Swapping side chains in a nanobody against a phage tail assembly protein

The target is a phage tail assembly protein from Sutterellaceae, or possibly one domain of it: MKPVEVILKTPVTYKGTTFEKLSFRVPILADVKALKMMGDEKTNAEAFDHVMQYAQRLCTTIEPAAFGQVTVEDSMAIAKAITPLFGVPPVGEND

The starting nanobody, numbered sequentially along its chain: DVQLQASGGGSVQAGGSLRLSCVASQNPSNFFALGWYRQVPGSQRERVALIRVGSIEYAGSVEGRFTISRDNAKNSIYLQMNNLKPEDSAVYYCRAMNFFIYWGQGTQVTVSS

This is the structural model for those sequences.
């Protein structure tokens, strides 16, 4: 798996710097231990919030405190972009 | 926009087997978790089997008898149910999850003694 980048439609300005692109590293075991494995959520709100907690932890570009400025539209793009980093691995006879 | 279509339910005698199928509108590798749940009237849905990154989990009551699997080329998730018992009678639902939770339609399994 490779790190991912997301181009923001609404750039984030934090501590005098404007960020037009966010980068997210590949998760490691320590991340799962810190935030728990996804998959047991009971509501869509819980599921989205859990994905955003991972986004904040995996982001290498801005601090978690700056995520409050990310628009809903861009947060959906982030959720979509980082989902493959957590994809269920293939089992059985196909890819 | 994710669609899940479950099928394969039916009536069997105790000791029999059934294979449930769930066809997704996207590749199953696009989800954090894939699972099968079941519900008896008057009760909450219970998890039967779950595939996540690095693990496959089963409810204790079905372990050794049920096997969850997938075929990414066919966008399909399966539940092989062997040595069925009357207690396994329920409506079975497939579930997929990314940043949202998606449910398939239920498929009825009836096991008679």
């Amino acid at each position: 798996m490779k790190p991912v980048e997301v181009i923001l439609k609404t750039p984030v300005t934090y501590k005098g710097t404007t960020f037009e692109k966010l980068s997210f590293r590949v998760p490691i075991l320590a991340d799962v231990k810190a935030l728990k494995m996804m998959g047991d959520e009971k509501t869509n709100a819980e599921a989205f919030d859990h994905v955003m907690q991972y986004a904040q932890r995996l982001c290498t570009t801005i601090e978690p405190a700056a995520f409050g400025q990310v628009t809903v539209e861009d947060s959906m793009a982030i959720a979509k972009a980082i989902t493959p980093l957590f994809g269920v691995p293939p089992v059985g006879e196909n890819d | 926009d994710v669609q899940l279509q479950a099928s394969g339910g039916g009536s069997v005698q105790a000791g029999g087997s059934l294979r449930l199928s769930c066809v997704a509108s996207q590749n199953p590798s696009n989800f954090f978790a894939l699972g099968w749940y079941r519900q008896v009237p008057g009760s909450q849905r219970e998890r039967v089997a779950l595939i996540r990154v690095g693990s496959i989990e089963y409810a204790g009551s079905v372990e050794g008898r049920f096997t969850i699997s997938r075929d990414n080329a066919k966008n399909s998730i399966y539940l092989q149910m062997n040595n069925l018992k009357p207690e396994d009678s329920a409506v079975y639902y497939c579930r997929a999850m990314n940043f949202f939770i998606y449910w398939g339609q239920g498929t009825q399994v009836t096991v008679s003694s």

All structures here are predicted, and every outcome is computed from their interfaces rather than measured.

What does Asn98Ser + Ile101Leu do in the binder's CDR3? The step is computed to be neutral, and the starting design remains the parent. Ser98, like the asparagine, only grazes the target. Leu101 keeps isoleucine's contacts with target Glu41, Lys42 and Thr43 and the backbone hydrogen bond to Asn44, and adds Ala47. One branched hydrophobic side chain seems able to stand in for another here.

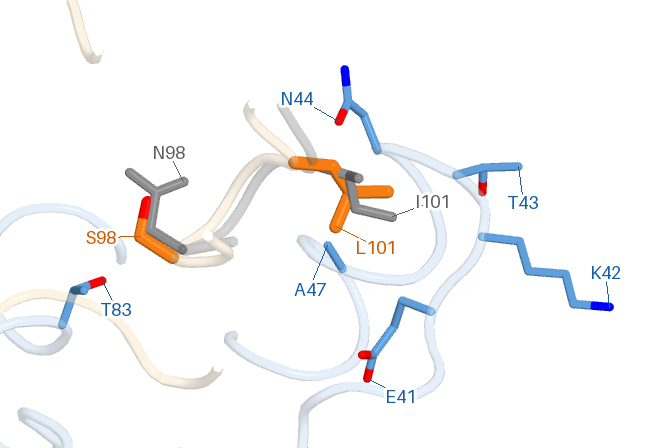
Asn98Ser + Ile101Leu near target Glu41 to Asn44, Ala47 and Thr83, with old side chains in gray, new ones in orange and target residues in blue. The close-ups each come from a single predicted structure, whose polar contacts are dashed; the discussion ignores those that don't recur across predictions.

How does Phe31Tyr + Ala33Pro + Phe100Tyr, spanning CDR1 and CDR3, compare with the parent? It is computed to make little difference and is set aside. Tyr31 loses phenylalanine's backbone hydrogen bond to target Val88, while Pro33 touches target Met38 as well as Gly39. Tyr100 gives up target Met76 but forms a hydrogen bond to Asn44. These gains and losses may cancel.

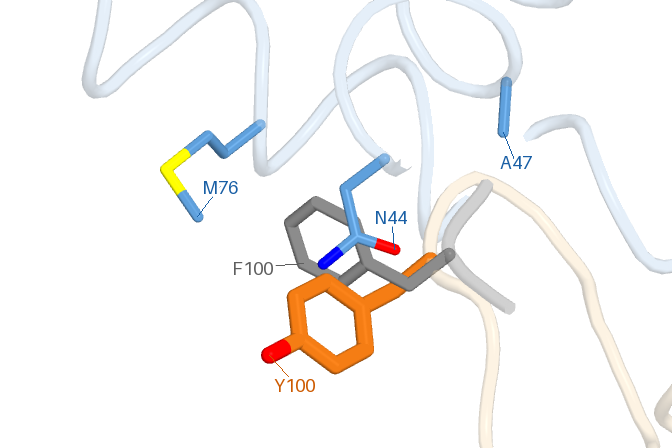
Phe100Tyr with target Asn44, Ala47 and Met76.

What happens with Phe32Arg in CDR1? This swap is computed to be favorable and gives the new parent. Phenylalanine lay against target Met38, Val51, Thr83 and Phe86. Arginine keeps Val51 and Phe86, forms a salt bridge with Glu41 and donates a hydrogen bond to the backbone of Ala47. Its long stem probably serves the hydrophobic patch while its charged tip reaches polar partners. Binder Tyr37 and Arg95 also gain polar contacts with target Asp40.

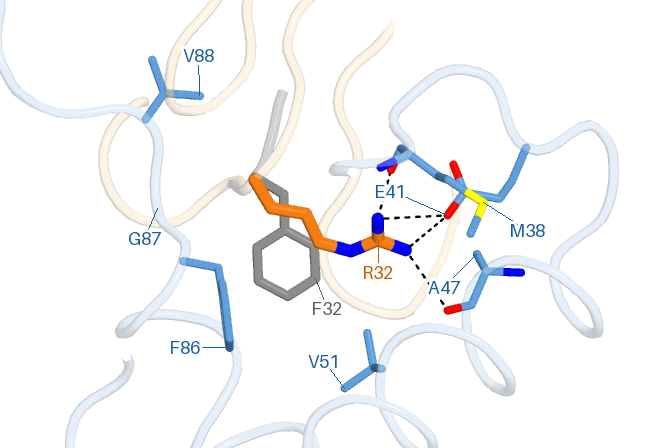
Phe32Arg with target Met38, Glu41, Ala47, Val51 and Phe86.

Where does Ala33His + Val53Leu + Met97Arg, a swap in each CDR, lead? The result is computed to be strongly unfavorable, and the parent stays. Binder Ala33 and Met97 both rested on target Gly39, and Val53 on target Phe86, but the variant cannot be placed reliably on the target. Larger side chains may crowd the close approach to Gly39, though no single swap can be blamed.

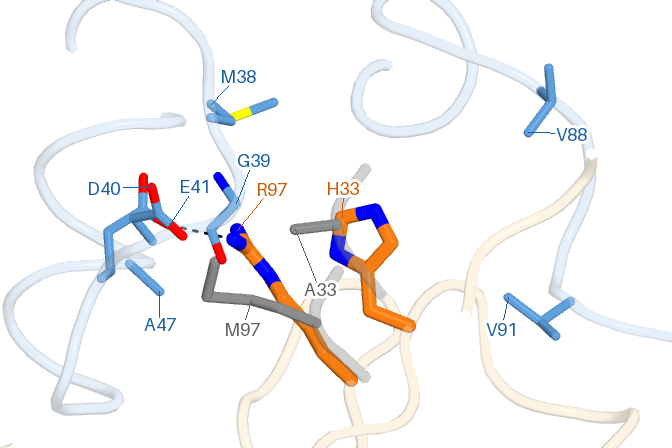
Ala33His and Met97Arg near target Met38, Gly39, Asp40, Glu41 and Ala47.

What is the effect of Ile101Lys in CDR3? It is computed to be very unfavorable and is dropped. Isoleucine sat against target Lys42 and Thr43, with a backbone hydrogen bond to Asn44; with lysine, no dependable binding arrangement emerges. Since leucine was tolerated, the likely trouble is a positive charge beside target Lys42, along with the loss of a branched hydrophobic surface.

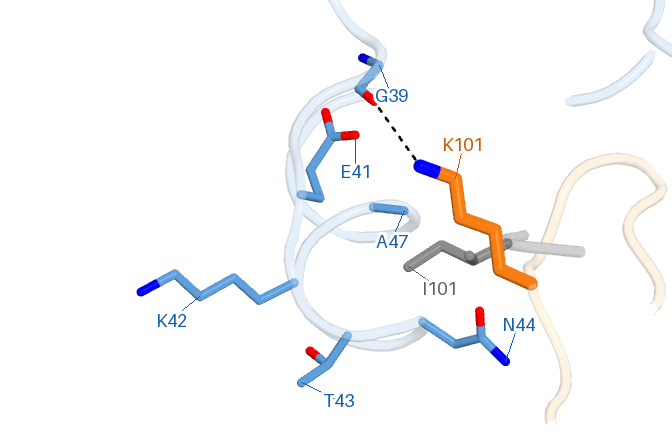
Ile101Lys with target Glu41, Lys42, Thr43, Asn44 and Ala47.

How does the binder respond to Ser29Tyr + Arg32Ile + Phe99Val, in CDR1 and CDR3? The trio is computed to be favorable and becomes the parent. Serine only brushed target Gly87 and Val88, whereas Tyr29 rests on Pro90. Ile32 trades arginine's polar bonds for contact with target Met38, Thr83, Phe86 and Gly87. Val99 lets go of target Phe48 and Val51, keeps Ala79 and Lys80, and adds Thr83. Compact side chains may fit this helical face well, but the credit belongs to the set. The salt bridge from binder position 32 is evidently dispensable in this company.

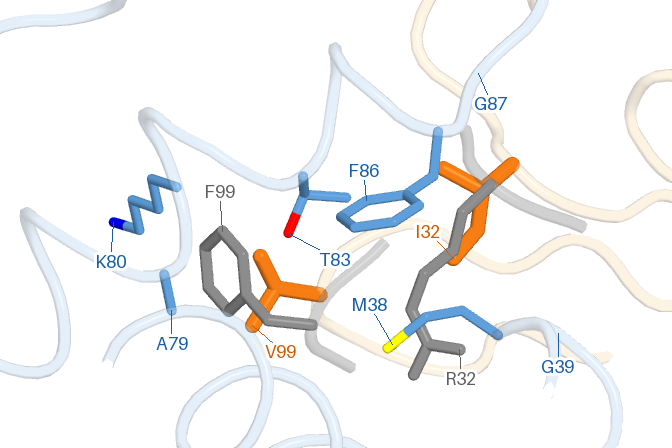
Arg32Ile and Phe99Val with target Met38, Ala79, Lys80, Thr83, Phe86 and Gly87.

What follows from Leu50Ile in CDR2? The swap is computed to be sharply unfavorable, so leucine stays. Leu50 lay against target Asp40, while isoleucine makes only a glancing contact with Gly39. Binder Arg52 gains a salt bridge to Asp40 but loses its hydrogen bond to the backbone of target Met37, and binder Tyr29 leaves target Pro90. Branching closer to the backbone probably changes how this target loop sits, so shape matters even between isomers.

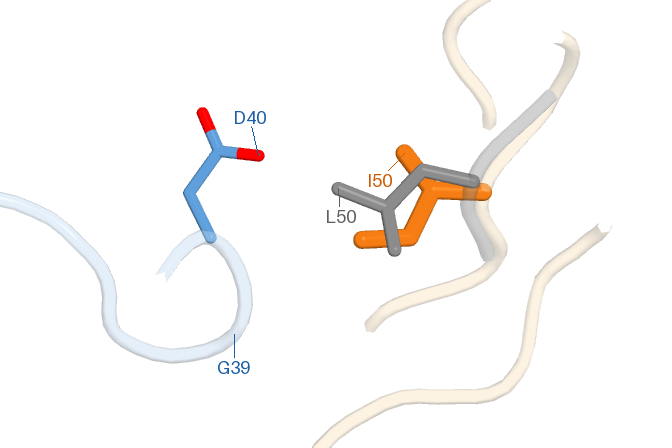
Leu50Ile with target Gly39 and Asp40.

What about Pro28Leu + Ile32Phe + Val99Pro, in CDR1 and CDR3? This step is computed to be unfavorable and is not kept. Binder position 28 has no lasting target contact either way. Phe32 adds target Val51 and Ile82 but loses Gly87. Pro99 moves off target Lys80 and Thr83 toward Phe48, Val51 and Met76, with a backbone hydrogen bond to Phe48. The whole binder shifts, so the new contacts may come at the expense of the fit elsewhere.

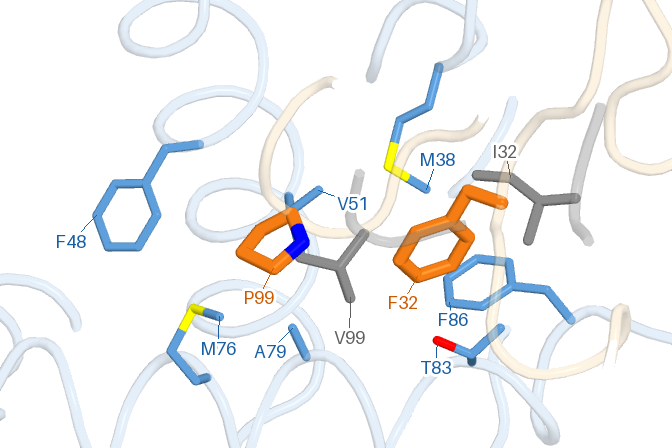
Ile32Phe and Val99Pro with target Met38, Phe48, Val51, Met76, Ala79, Thr83 and Phe86.

How does Arg95Gly, at the base of CDR3, fare? It is computed to be heavily unfavorable, leaving the parent in place. Arginine donated hydrogen bonds to the backbone of target Gly39 and Glu41. Glycine has no side chain to do so, and the complex is no longer modelled with confidence. Those bonds probably anchor the target loop, although glycine may also loosen CDR3.

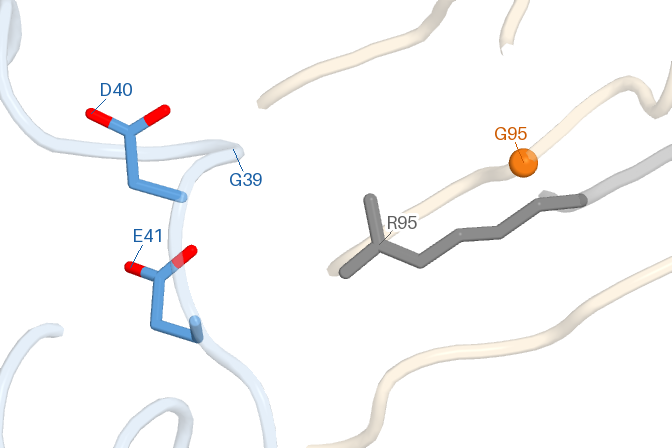
Arg95Gly with target Gly39, Asp40 and Glu41.

What comes of Leu50His + Arg52Phe + Ile101Leu, in CDR2 and CDR3? Together they are computed to be strongly unfavorable and are discarded. His50 moves from target Asp40 to Met38. Phe52 cannot make arginine's hydrogen bond to the backbone of target Met37, and instead meets Val32, Met38 and Tyr54 as the binder shifts. Leu101 keeps its backbone bond to target Asn44 and was tolerated earlier, so suspicion falls on the CDR2 pair.

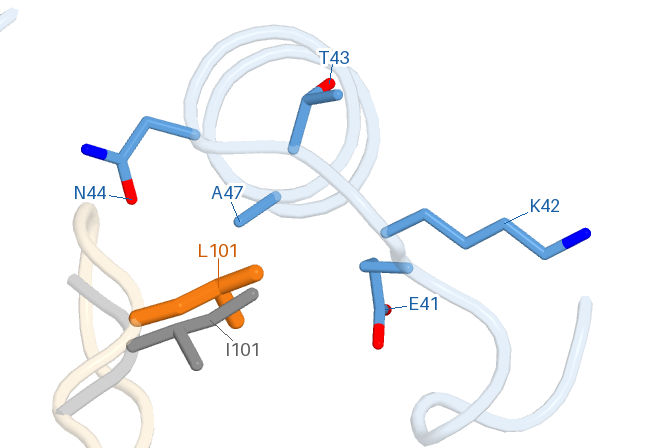
Ile101Leu with target Glu41, Lys42, Thr43, Asn44 and Ala47.

What does Phe100His change in CDR3? The outcome is computed to be very unfavorable, and phenylalanine is retained. Its ring touched target Met76, whereas histidine turns to hydrogen-bond with Asn44. Elsewhere, binder Ile32 loses target Phe86, and binder Arg52 moves its backbone partner from target Met37 to Met38. Tyrosine made a similar move to Asn44 in a neutral step, so the local contacts do not explain the loss; the wider rearrangement may matter more.

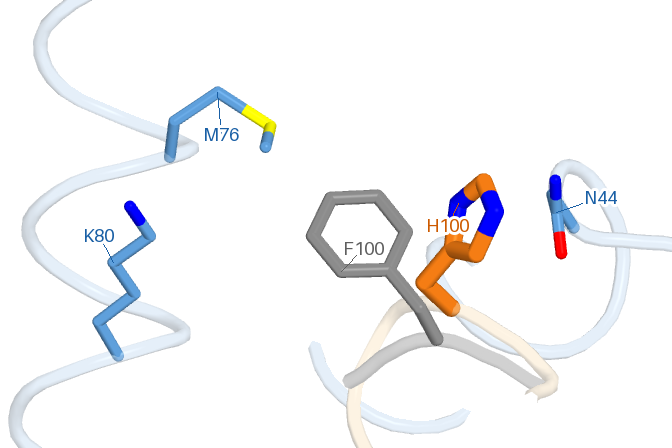
Phe100His with target Asn44, Met76 and Lys80.

How does Arg95Lys in CDR3 turn out? Lysine is computed to be favorable and is carried forward. It preserves the hydrogen bonds to the backbone of target Gly39 and Glu41. Around it, binder Tyr37 gains a hydrogen bond to target Asp40 and contact with Lys42, and binder Ile101 reaches target Ala47, though binder Phe100 leaves target Met76. The smaller charged tip may hold the same anchor while letting the loop settle closer to the framework.

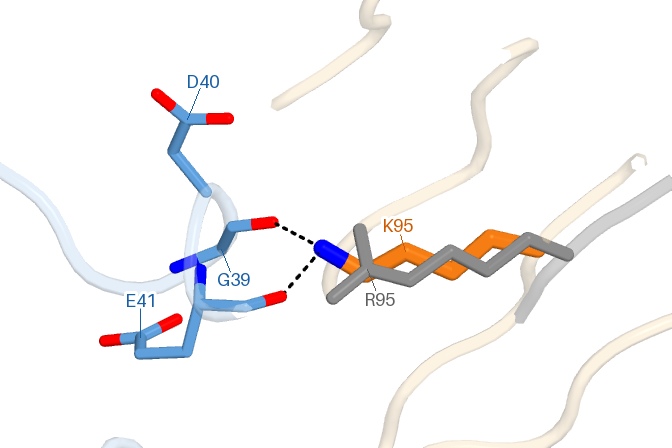
Arg95Lys with target Gly39, Asp40 and Glu41.

What is the result of Pro28Leu + Asn30Asp in CDR1? The pair is computed to be favorable, and the parent now carries both. Neither position touches the target consistently, before or after, and binder Tyr29 and Arg70 lose contact with target Pro89 and Pro90, respectively. The contacts do not explain the gain. A change in CDR1's own preferred shape is one possibility.

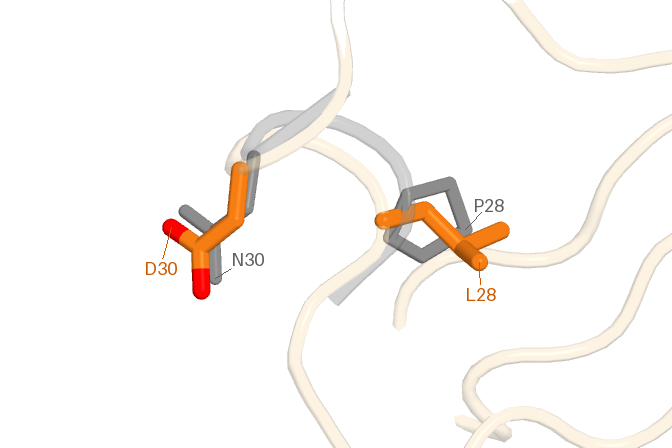
Pro28Leu + Asn30Asp, with no target residue close enough to be drawn.

Where does Lys95Leu + Ile101Thr, both in CDR3, leave the design? Computed to be severely unfavorable, the step is abandoned. No trustworthy complex is predicted. Leucine cannot replace lysine's hydrogen bonds to target Gly39 and Glu41, and threonine offers less hydrophobic surface to target Glu41, Lys42, Thr43 and Ala47. Either could be responsible, since single swaps have shown both positions to be sensitive.

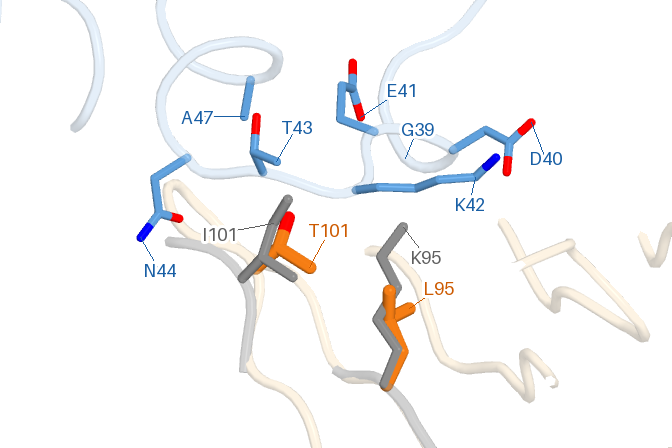
Lys95Leu + Ile101Thr, laid onto the parent's pose, with target Gly39 to Asn44 and Ala47.

What happens with Arg52Gln in CDR2? It too is computed to be strongly unfavorable, and arginine stays. Arg52 lay along target Met37 and Gly39 and hydrogen-bonded to the Met37 backbone; with glutamine, the binder's placement becomes uncertain. Glutamine can donate hydrogen bonds, so arginine's reach or its positive charge near this acidic loop is probably what is missed.

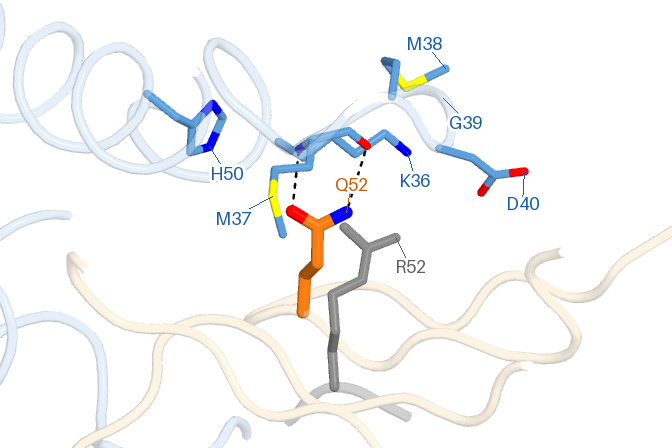
Arg52Gln with target Lys36, Met37, Met38, Gly39 and Asp40.

How does Lys95Arg + Met97Leu + Val99Tyr in CDR3 compare? This combination is computed to be unfavorable by a wide margin, and the parent stands. Arg95 keeps the bonds to the target backbone, but Leu97 moves from target Gly39 to Met38 and Glu41. Tyr99 adds target Phe48 and Val51, much as phenylalanine once did. Binder Ala33 loses target Gly39, and binder Tyr37 loses its bond to target Asp40. Undoing the lysine swap probably contributes, but the blame cannot be divided.

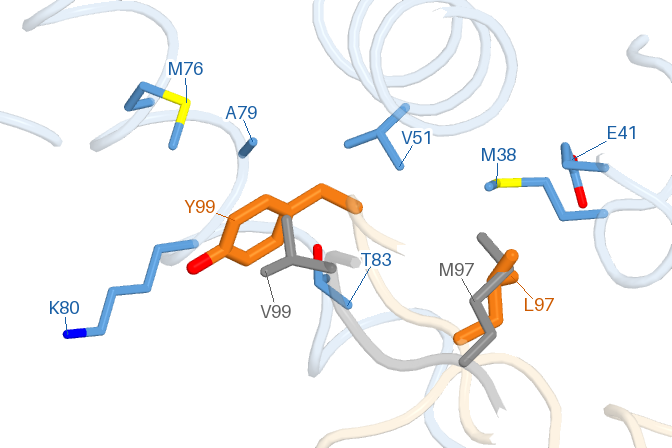
Met97Leu and Val99Tyr with target Met38, Glu41, Val51, Ala79 and Lys80.

What does Glu57Asp do in CDR2? It is computed to be neutral and is not adopted. Neither acidic side chain keeps contact with the target, and the only loss is some packing between binder Arg47 and target Asp40. Shortening a side chain outside the interface, with its charge intact, appears to matter little.

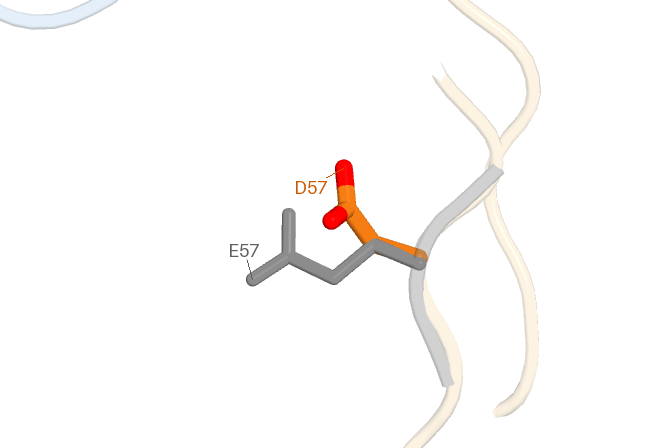
Glu57Asp, with no target residue near enough to be shown.

The best design overall is the current parent, which differs from the start by Pro28Leu + Ser29Tyr + Asn30Asp + Phe32Ile + Arg95Lys + Phe99Val. It is computed to be far more favorable than the start, with a confidently predicted interface.

Its sequence: DVQLQASGGGSVQAGGSLRLSCVASQNLYDFIALGWYRQVPGSQRERVALIRVGSIEYAGSVEGRFTISRDNAKNSIYLQMNNLKPEDSAVYYCKAMNVFIYWGQGTQVTVSS

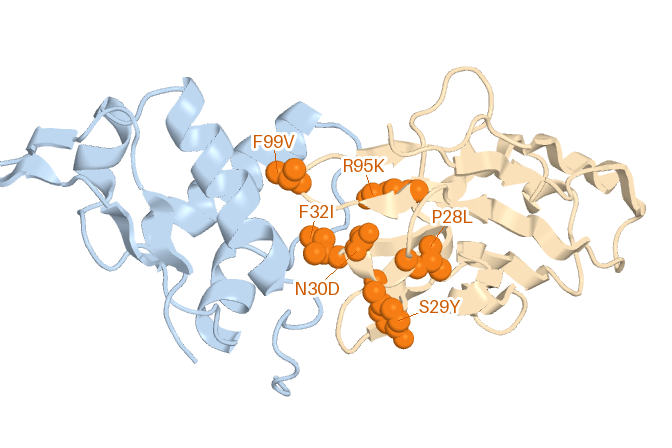
The whole final complex, with the target in pale blue, the binder in pale orange and the side chains that differ from the start as orange spheres.

What does this target want from a binder? Above all, the predictions favor a close grip on the target loop from Met37 to Thr43. Long, positive hydrogen-bond donors at binder positions 52 and 95 hold its backbone, with arginine favored at 52 and lysine over arginine at 95. Binder Ala33 and Met97 rest on target Gly39, and Leu50 on Asp40. The framework helps, with binder Tyr37 and Arg47 engaging target Asp40, and binder Arg45 and Trp103 engaging target Lys42. Binder position 101 suits a branched hydrophobic side chain beside target Lys42 and Thr43. Along the target surface from Ala79 to Gly87, compact Ile32 and Val99 serve the binder well, although they arrived together with Tyr29.

The predictions disfavor removing the charged donors at binder positions 52 and 95, or placing isoleucine at 50, histidine at 100 or lysine at 101. New contacts alone are a poor guide, since several variants gain them yet are predicted to bind less well, often as their hold on the target loop changes.